Engineer: The target is a putative transcriptional regulator from Thermotogae.

Target sequence: MDIGKLATEMNRGFIQLLMMVMLDEPMYGYEIVRTLQERNFIIDENTLYPLLRRLEEKEILASEWRVEENKPRKYYSISDAGRKVREDLLKIWQEQDRLIKSFVGEE

Starting minibinder: SLNDIPLGPGPVTDREFEALAREFRRLVAAQGIDPRPAEEVVRMMRVAAKEEGWTGQDVREFFQWMLRVLIQRHREEQAQ

Predicted complex (target, then binder):
């Protein structure tokens, strides 16, 4: 069994929620990757950028362009619609966490 | 128009990028704006789009936004 594939499957929904939580303040792609690395979470850029685009297409994230230090940067932030989705998903996550803990013996 | 250039859904291809850049440069020239800042923008965006994996739609939106910025700057310079 390749544990890497199982971890990828488990992380798919988690990473979406994580983006919604992190992007309360605008951030661009490199900044997101670096912030997660500082928290010991490694995400492949080839996974991150398509995810950000999908969330933007769903209007969960908004984006804006800036040129800073002579570089174009695409900033992402959570939208108003995204805040509502985030609230609902956080409740779902909390219940799932509680359920797992109830069987593991931590609640 | 930048909106008239056909674009696929994946990362921008070289052909798509150059078509967008050509139209962006034409629109800048049509405004009578100094082409040098626009050429610098195209060079920077070419590199960044490849590094970031931006789509043709992303590049189109960037050039549309940048055109508005350059037009506004040009008008402010003319008012001086």
């Amino acid at each position: 069994m390749d544990i890497g594939k199982l971890a990828t499957e488990m992380n798919r929904g988690f990473i979406q929620l994580l983006m919604m939580v992190m992007l309360d303040e605008p951030m661009y792609g490199y900044e997101i990757v670096r912030t997660l690395q500082e928290r010991n979470f490694i995400i492949d850029e080839n996974t991150l950028y398509p995810l950000l685009r999908r969330l933007e297409e769903k209007e969960i994230l908004a984006s804006e362009w800036r040129v800073e230090e002579n570089k174009p940067r695409k900033y992402y932030s959570i939208s108003d619609a995204g805040r509502k989705v985030r609230e609902d998903l956080l409740k779902i996550w909390q219940e799932q966490d509680r359920l797992i803990k109830s069987f593991v013996g931590e609640e | 128009s930048l909106n008239d250039i056909p674009l696929g859904p994946g990362p921008v291809t070289d052909r798509e990028f150059e078509a967008l850049a050509r139209e962006f440069r034409r629109l800048v020239a049509a405004q009578g704006i100094d082409p040098r800042p626009a050429e610098e923008v195209v060079r920077m965006m070419r590199v960044a789009a490849k590094e970031e994996g931006w789509t043709g739609q992303d590049v189109r939106e960037f050039f549309q936004w940048m055109l508005r910025v350059l037009i506004q700057r040009h008008r402010e310079e003319q008012a001086q």

Analyst: The structures and binding changes here are computed rather than measured, reflecting a model's assessment of each variant's interface.

Engineer: What does Met45Asp do in the binder's second helix?

Analyst: The modelled interaction gets much weaker. Met45 rests against target Trp65 and Pro72, whereas with aspartate the binder cannot be placed reliably. Burying a charge against those nonpolar rings is probably costly.

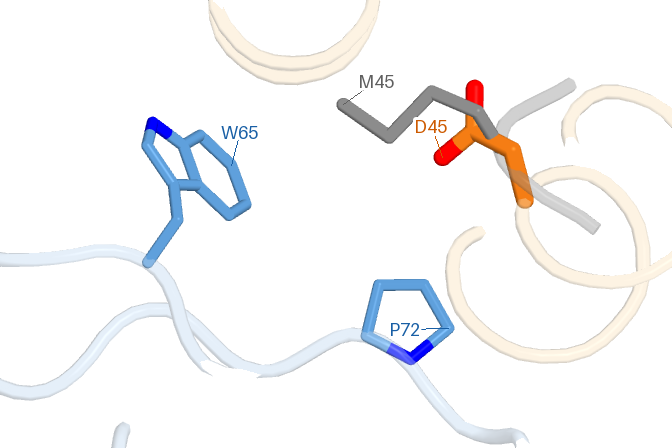
Met45Asp, with the old side chain in gray, the new one in orange, and target Trp65 and Pro72 in blue. These views use one predicted model apiece and draw its polar contacts as dashes; the text counts only contacts that most of the models share.

Engineer: And Phe62His, in the third helix?

Analyst: It is predicted to be strongly deleterious. Phe62 contacts target Trp65, Val67 and Pro72, and histidine leaves the binding arrangement uncertain. Its ring is aromatic too, but perhaps too small and polar for this patch.

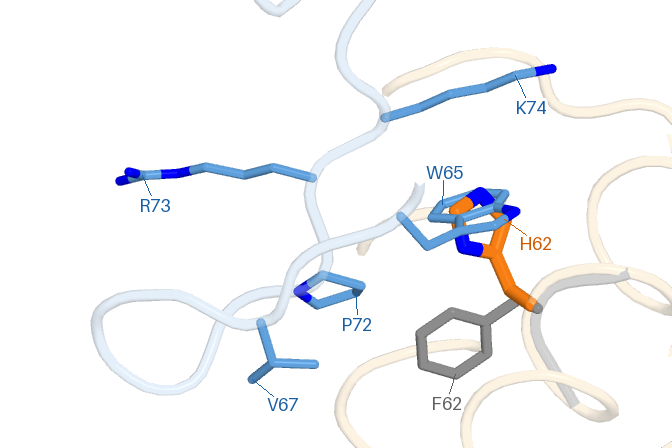
Phe62His, overlaid on the earlier design's pose, with target Trp65, Val67 and Pro72.

Engineer: What about Trp54Tyr, in the loop between those helices?

Analyst: This variant is predicted to bind more tightly and becomes the incumbent. Tryptophan lies against target Trp65 and Pro72. Tyrosine keeps the Trp65 contact and hydrogen-bonds to the target backbone at Pro72 and Lys74, which may explain the gain. Binder Asp58 also picks up a contact with target Trp65.

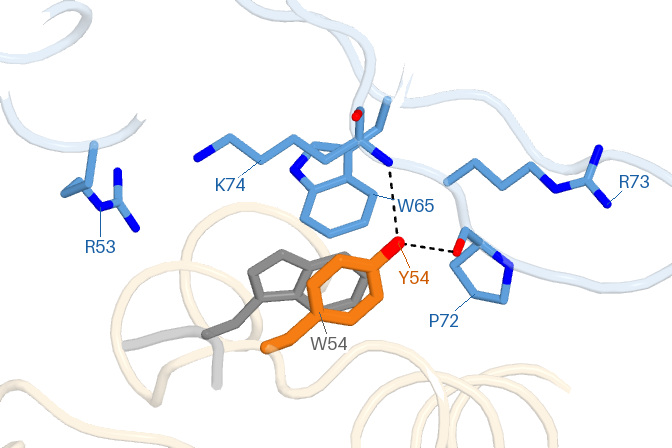
Trp54Tyr with target Trp65, Pro72 and Lys74.

Engineer: How does Phe62Met compare with that incumbent?

Analyst: The modelled interface deteriorates. Methionine still meets target Trp65 and Pro72 but loses Val67, suggesting that a flexible chain covers this surface less well than a phenyl ring.

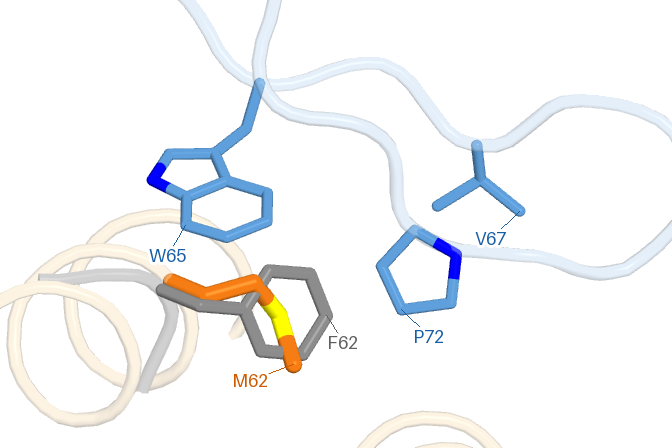
Phe62Met beside target Trp65, Val67 and Pro72.

Engineer: What comes of Tyr54Ser/Gln57Asn, in the loop and third helix?

Analyst: Predicted binding is far weaker. Serine gives up tyrosine's packing and backbone hydrogen bonds and only grazes target Arg53. Binder Gln57 leans on that arginine, but asparagine has no consistent partner. Both side chains get shorter, and either could be responsible.

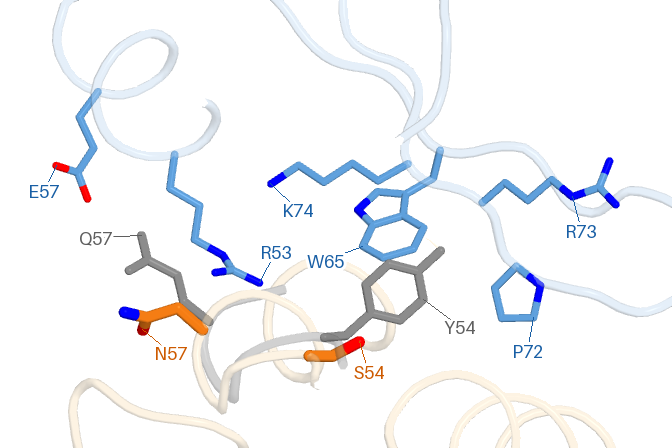
Tyr54Ser/Gln57Asn with target Arg53, Trp65, Pro72 and Lys74.

Engineer: How does Phe62Thr fare?

Analyst: The modelled interface deteriorates sharply, and no dependable placement emerges. Small, branched threonine probably cannot span target Trp65, Val67 and Pro72 as phenylalanine does.

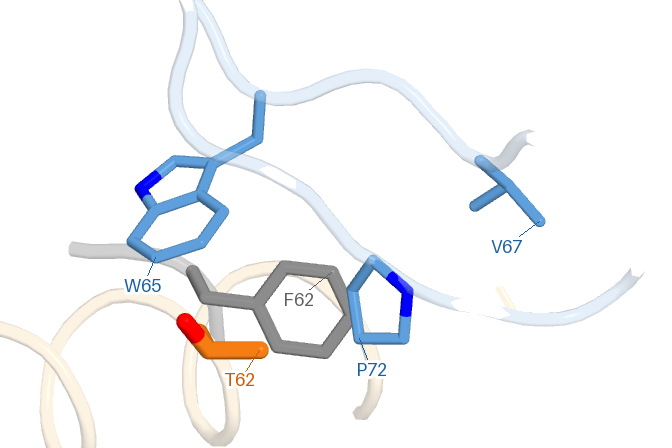
Phe62Thr with target Trp65, Val67 and Pro72.

Engineer: And Phe62Asn?

Analyst: That is also predicted to be highly deleterious, with the binder's position unresolved. A short amide that favors water seems a poor substitute for phenyl packing against the same three target residues.

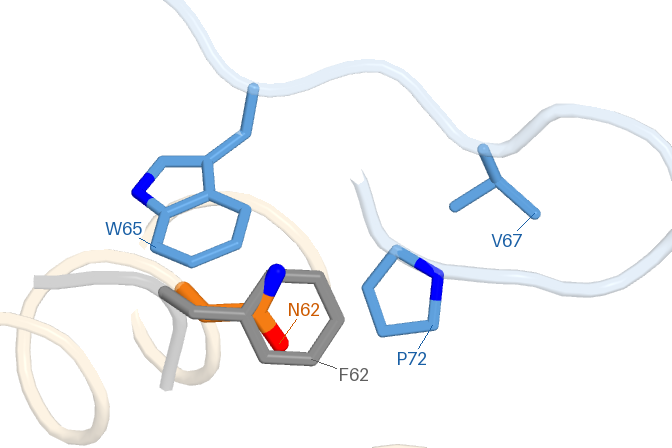
Phe62Asn with target Trp65, Val67 and Pro72.

Engineer: Back in the loop, what does Tyr54Met do?

Analyst: The variant is predicted to bind more weakly. Methionine retains contact with target Trp65 but makes neither backbone hydrogen bond, so tyrosine appears to offer more than hydrophobic bulk.

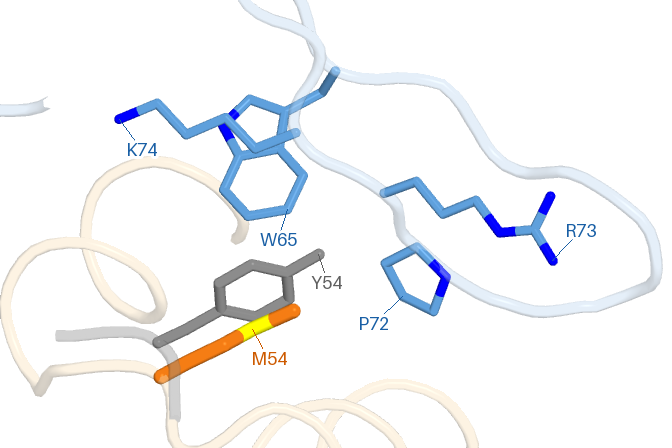
Tyr54Met beside target Trp65, Pro72 and Lys74.

Engineer: The binder has its own Trp65, in the third helix. What happens with Trp65Leu?

Analyst: The replacement is predicted to be neutral and is not kept. Tryptophan touches target Trp65 and Val67, while leucine reaches only the former. Binder Met44 loses target Val67 as well, so those valine contacts seem dispensable.

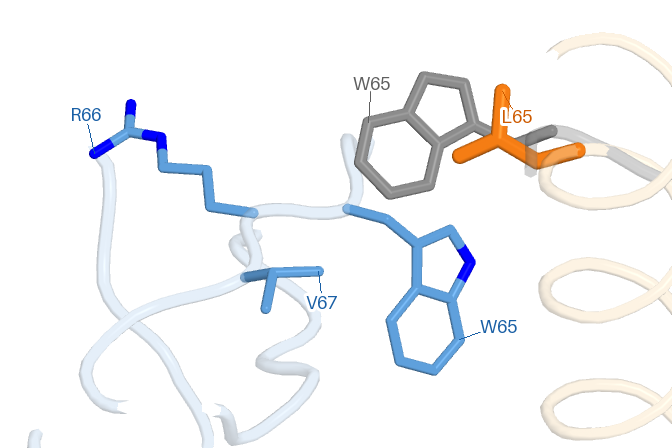
Binder Trp65Leu with target Trp65, Arg66 and Val67.

Engineer: What about Gln57Glu/Glu61Gln, both in that helix?

Analyst: The modelled interaction is about as strong as before, so the incumbent stays. Binder position 57 loses its contact with target Arg53. In the incumbent, Glu61 forms salt bridges with target Arg53 and Lys74 but sits near target Glu56; glutamine merely brushes target Trp65 and Lys74. Relief of repulsion may offset the lost attraction.

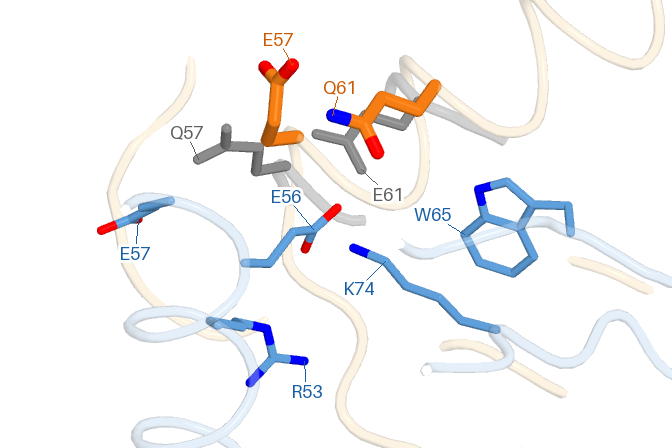
Gln57Glu/Glu61Gln with target Arg53, Glu56, Trp65 and Lys74.

Engineer: And Trp65Asp on the binder?

Analyst: Predicted binding is essentially unchanged, and the incumbent stands. Aspartate loses target Val67 and hardly reaches target Trp65. Tolerance of such a different side chain suggests that this position contributes little.

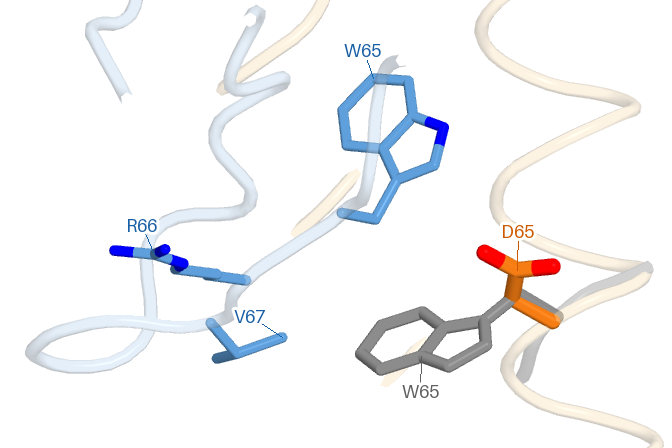
Binder Trp65Asp with target Trp65, Arg66 and Val67.

Engineer: What is the effect of Tyr54Gln/Glu61Lys, in the loop and third helix?

Analyst: The variant is predicted to bind much more weakly and has no reliable placement. Glutamine removes the tyrosine that meets target Trp65 and hydrogen-bonds to the target backbone, and lysine reverses a charge paired with target Arg53 and Lys74. Either could account for the loss.

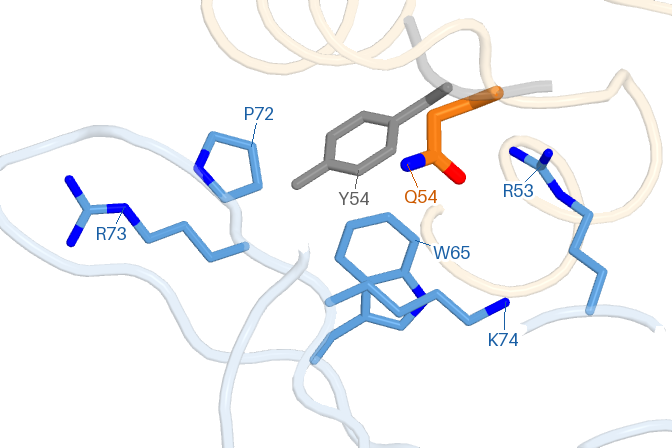
Tyr54Gln beside target Arg53, Trp65, Pro72 and Lys74.

Engineer: What follows from Ala48Ser/Thr55Trp, in the second helix and the loop?

Analyst: Together they are predicted to be neutral, and neither is carried forward. Serine sits against target Pro72 as alanine does. Tryptophan trades threonine's hydrogen bond to target Arg53 for packing against it, possibly an even exchange.

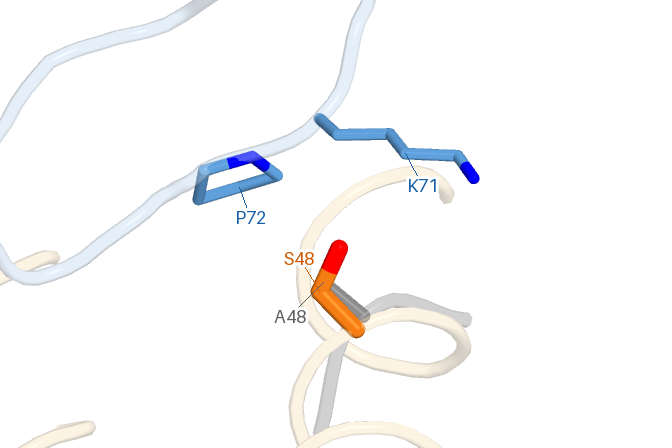
Ala48Ser beside target Lys71 and Pro72.

Engineer: How about Met45Leu/Glu51Arg, in the second helix?

Analyst: The modelled interaction weakens greatly. Leucine keeps methionine's contact with target Pro72 but loses target Trp65. Binder Glu51 only skims target Lys71, and arginine puts a like charge near that lysine. Lost packing and repulsion are both plausible causes, and this variant cannot separate them.

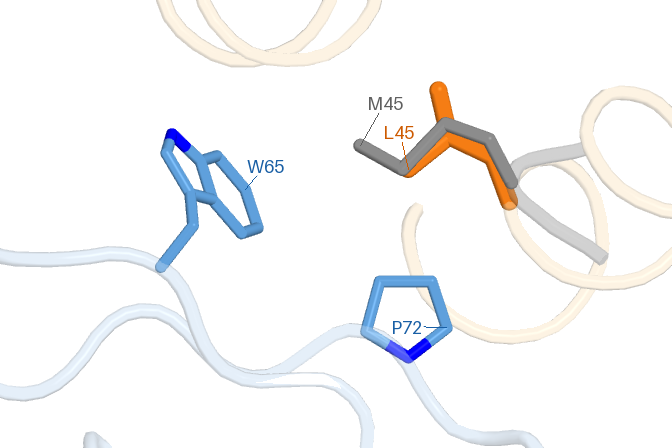
Met45Leu with target Trp65 and Pro72.

Engineer: What does Glu52Val/Trp65Phe do, across the binder's second and third helices?

Analyst: The modelled interface improves, and both replacements join the incumbent. Glu52 makes only glancing contact with target Tyr28, Tyr30 and Tyr49, whereas nonpolar valine settles against Tyr49. Phenylalanine keeps target Trp65 but loses Val67, and binder Tyr54 loses its hydrogen bond to the target's Lys74 backbone. Valine's packing may help, but neither replacement is tested alone.

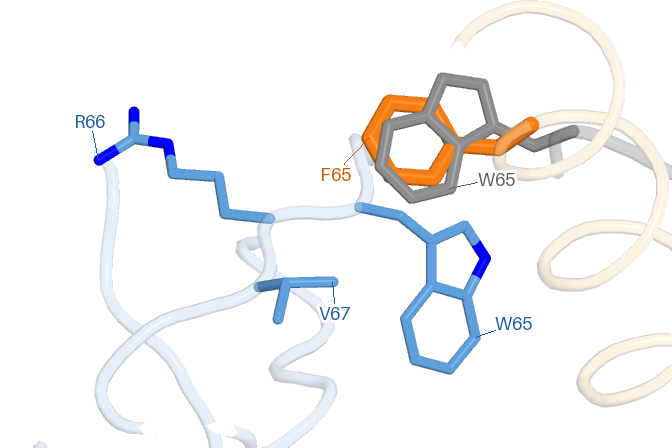
Binder Trp65Phe with target Trp65, Arg66 and Val67.

Engineer: What about Asp58Glu, in the third helix?

Analyst: It is predicted to be beneficial and is kept. Both acids form salt bridges with target Arg53 and Lys74, but glutamate lies against Arg53 instead of target Trp65. Its extra methylene may give a more comfortable reach.

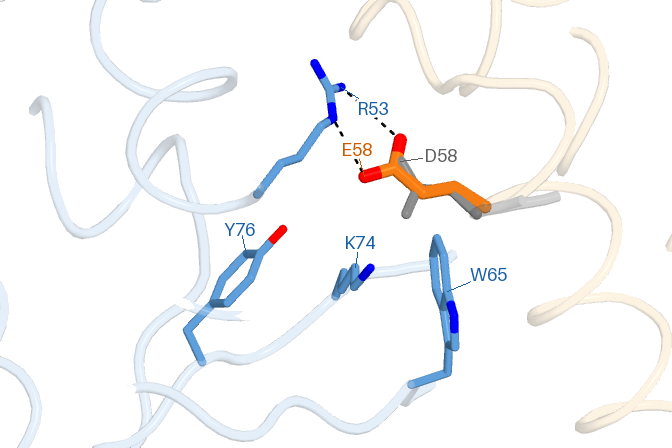
Asp58Glu with target Arg53, Trp65 and Lys74.

Engineer: Which design is best overall?

Analyst: The one carrying Glu52Val/Trp54Tyr/Asp58Glu/Trp65Phe, which is predicted to bind far more tightly than the start.

Final sequence: SLNDIPLGPGPVTDREFEALAREFRRLVAAQGIDPRPAEEVVRMMRVAAKEVGYTGQEVREFFQFMLRVLIQRHREEQAQ

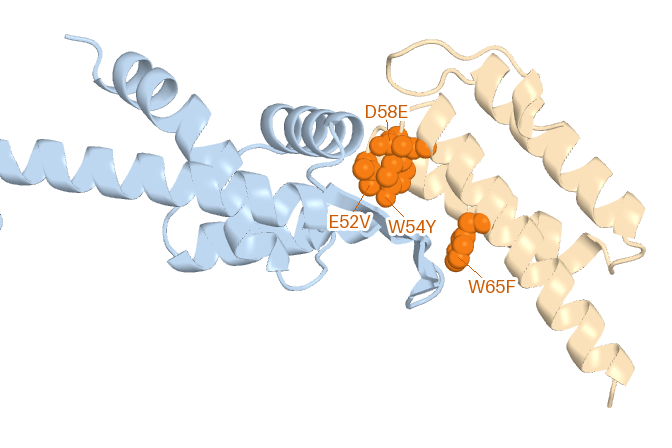
The final complex, with the target in pale blue, the binder in pale orange and the changed side chains as orange spheres.

Engineer: What does this target want from a binder?

Analyst: The predictions favor nonpolar cover for target Trp65, Val67 and Pro72, especially from binder Met45 and Phe62. They prefer tyrosine at binder position 54, although its backbone hydrogen bonds do not persist in the final model, and glutamate at 58, facing target Arg53 and Lys74. Valine at binder position 52 may help against target Tyr49, while binder position 65 is tolerant. The predictions disfavor aspartate at 45, smaller polar residues at 62 and losing the ring at 54, and positive charges near the target's basic residues are suspect.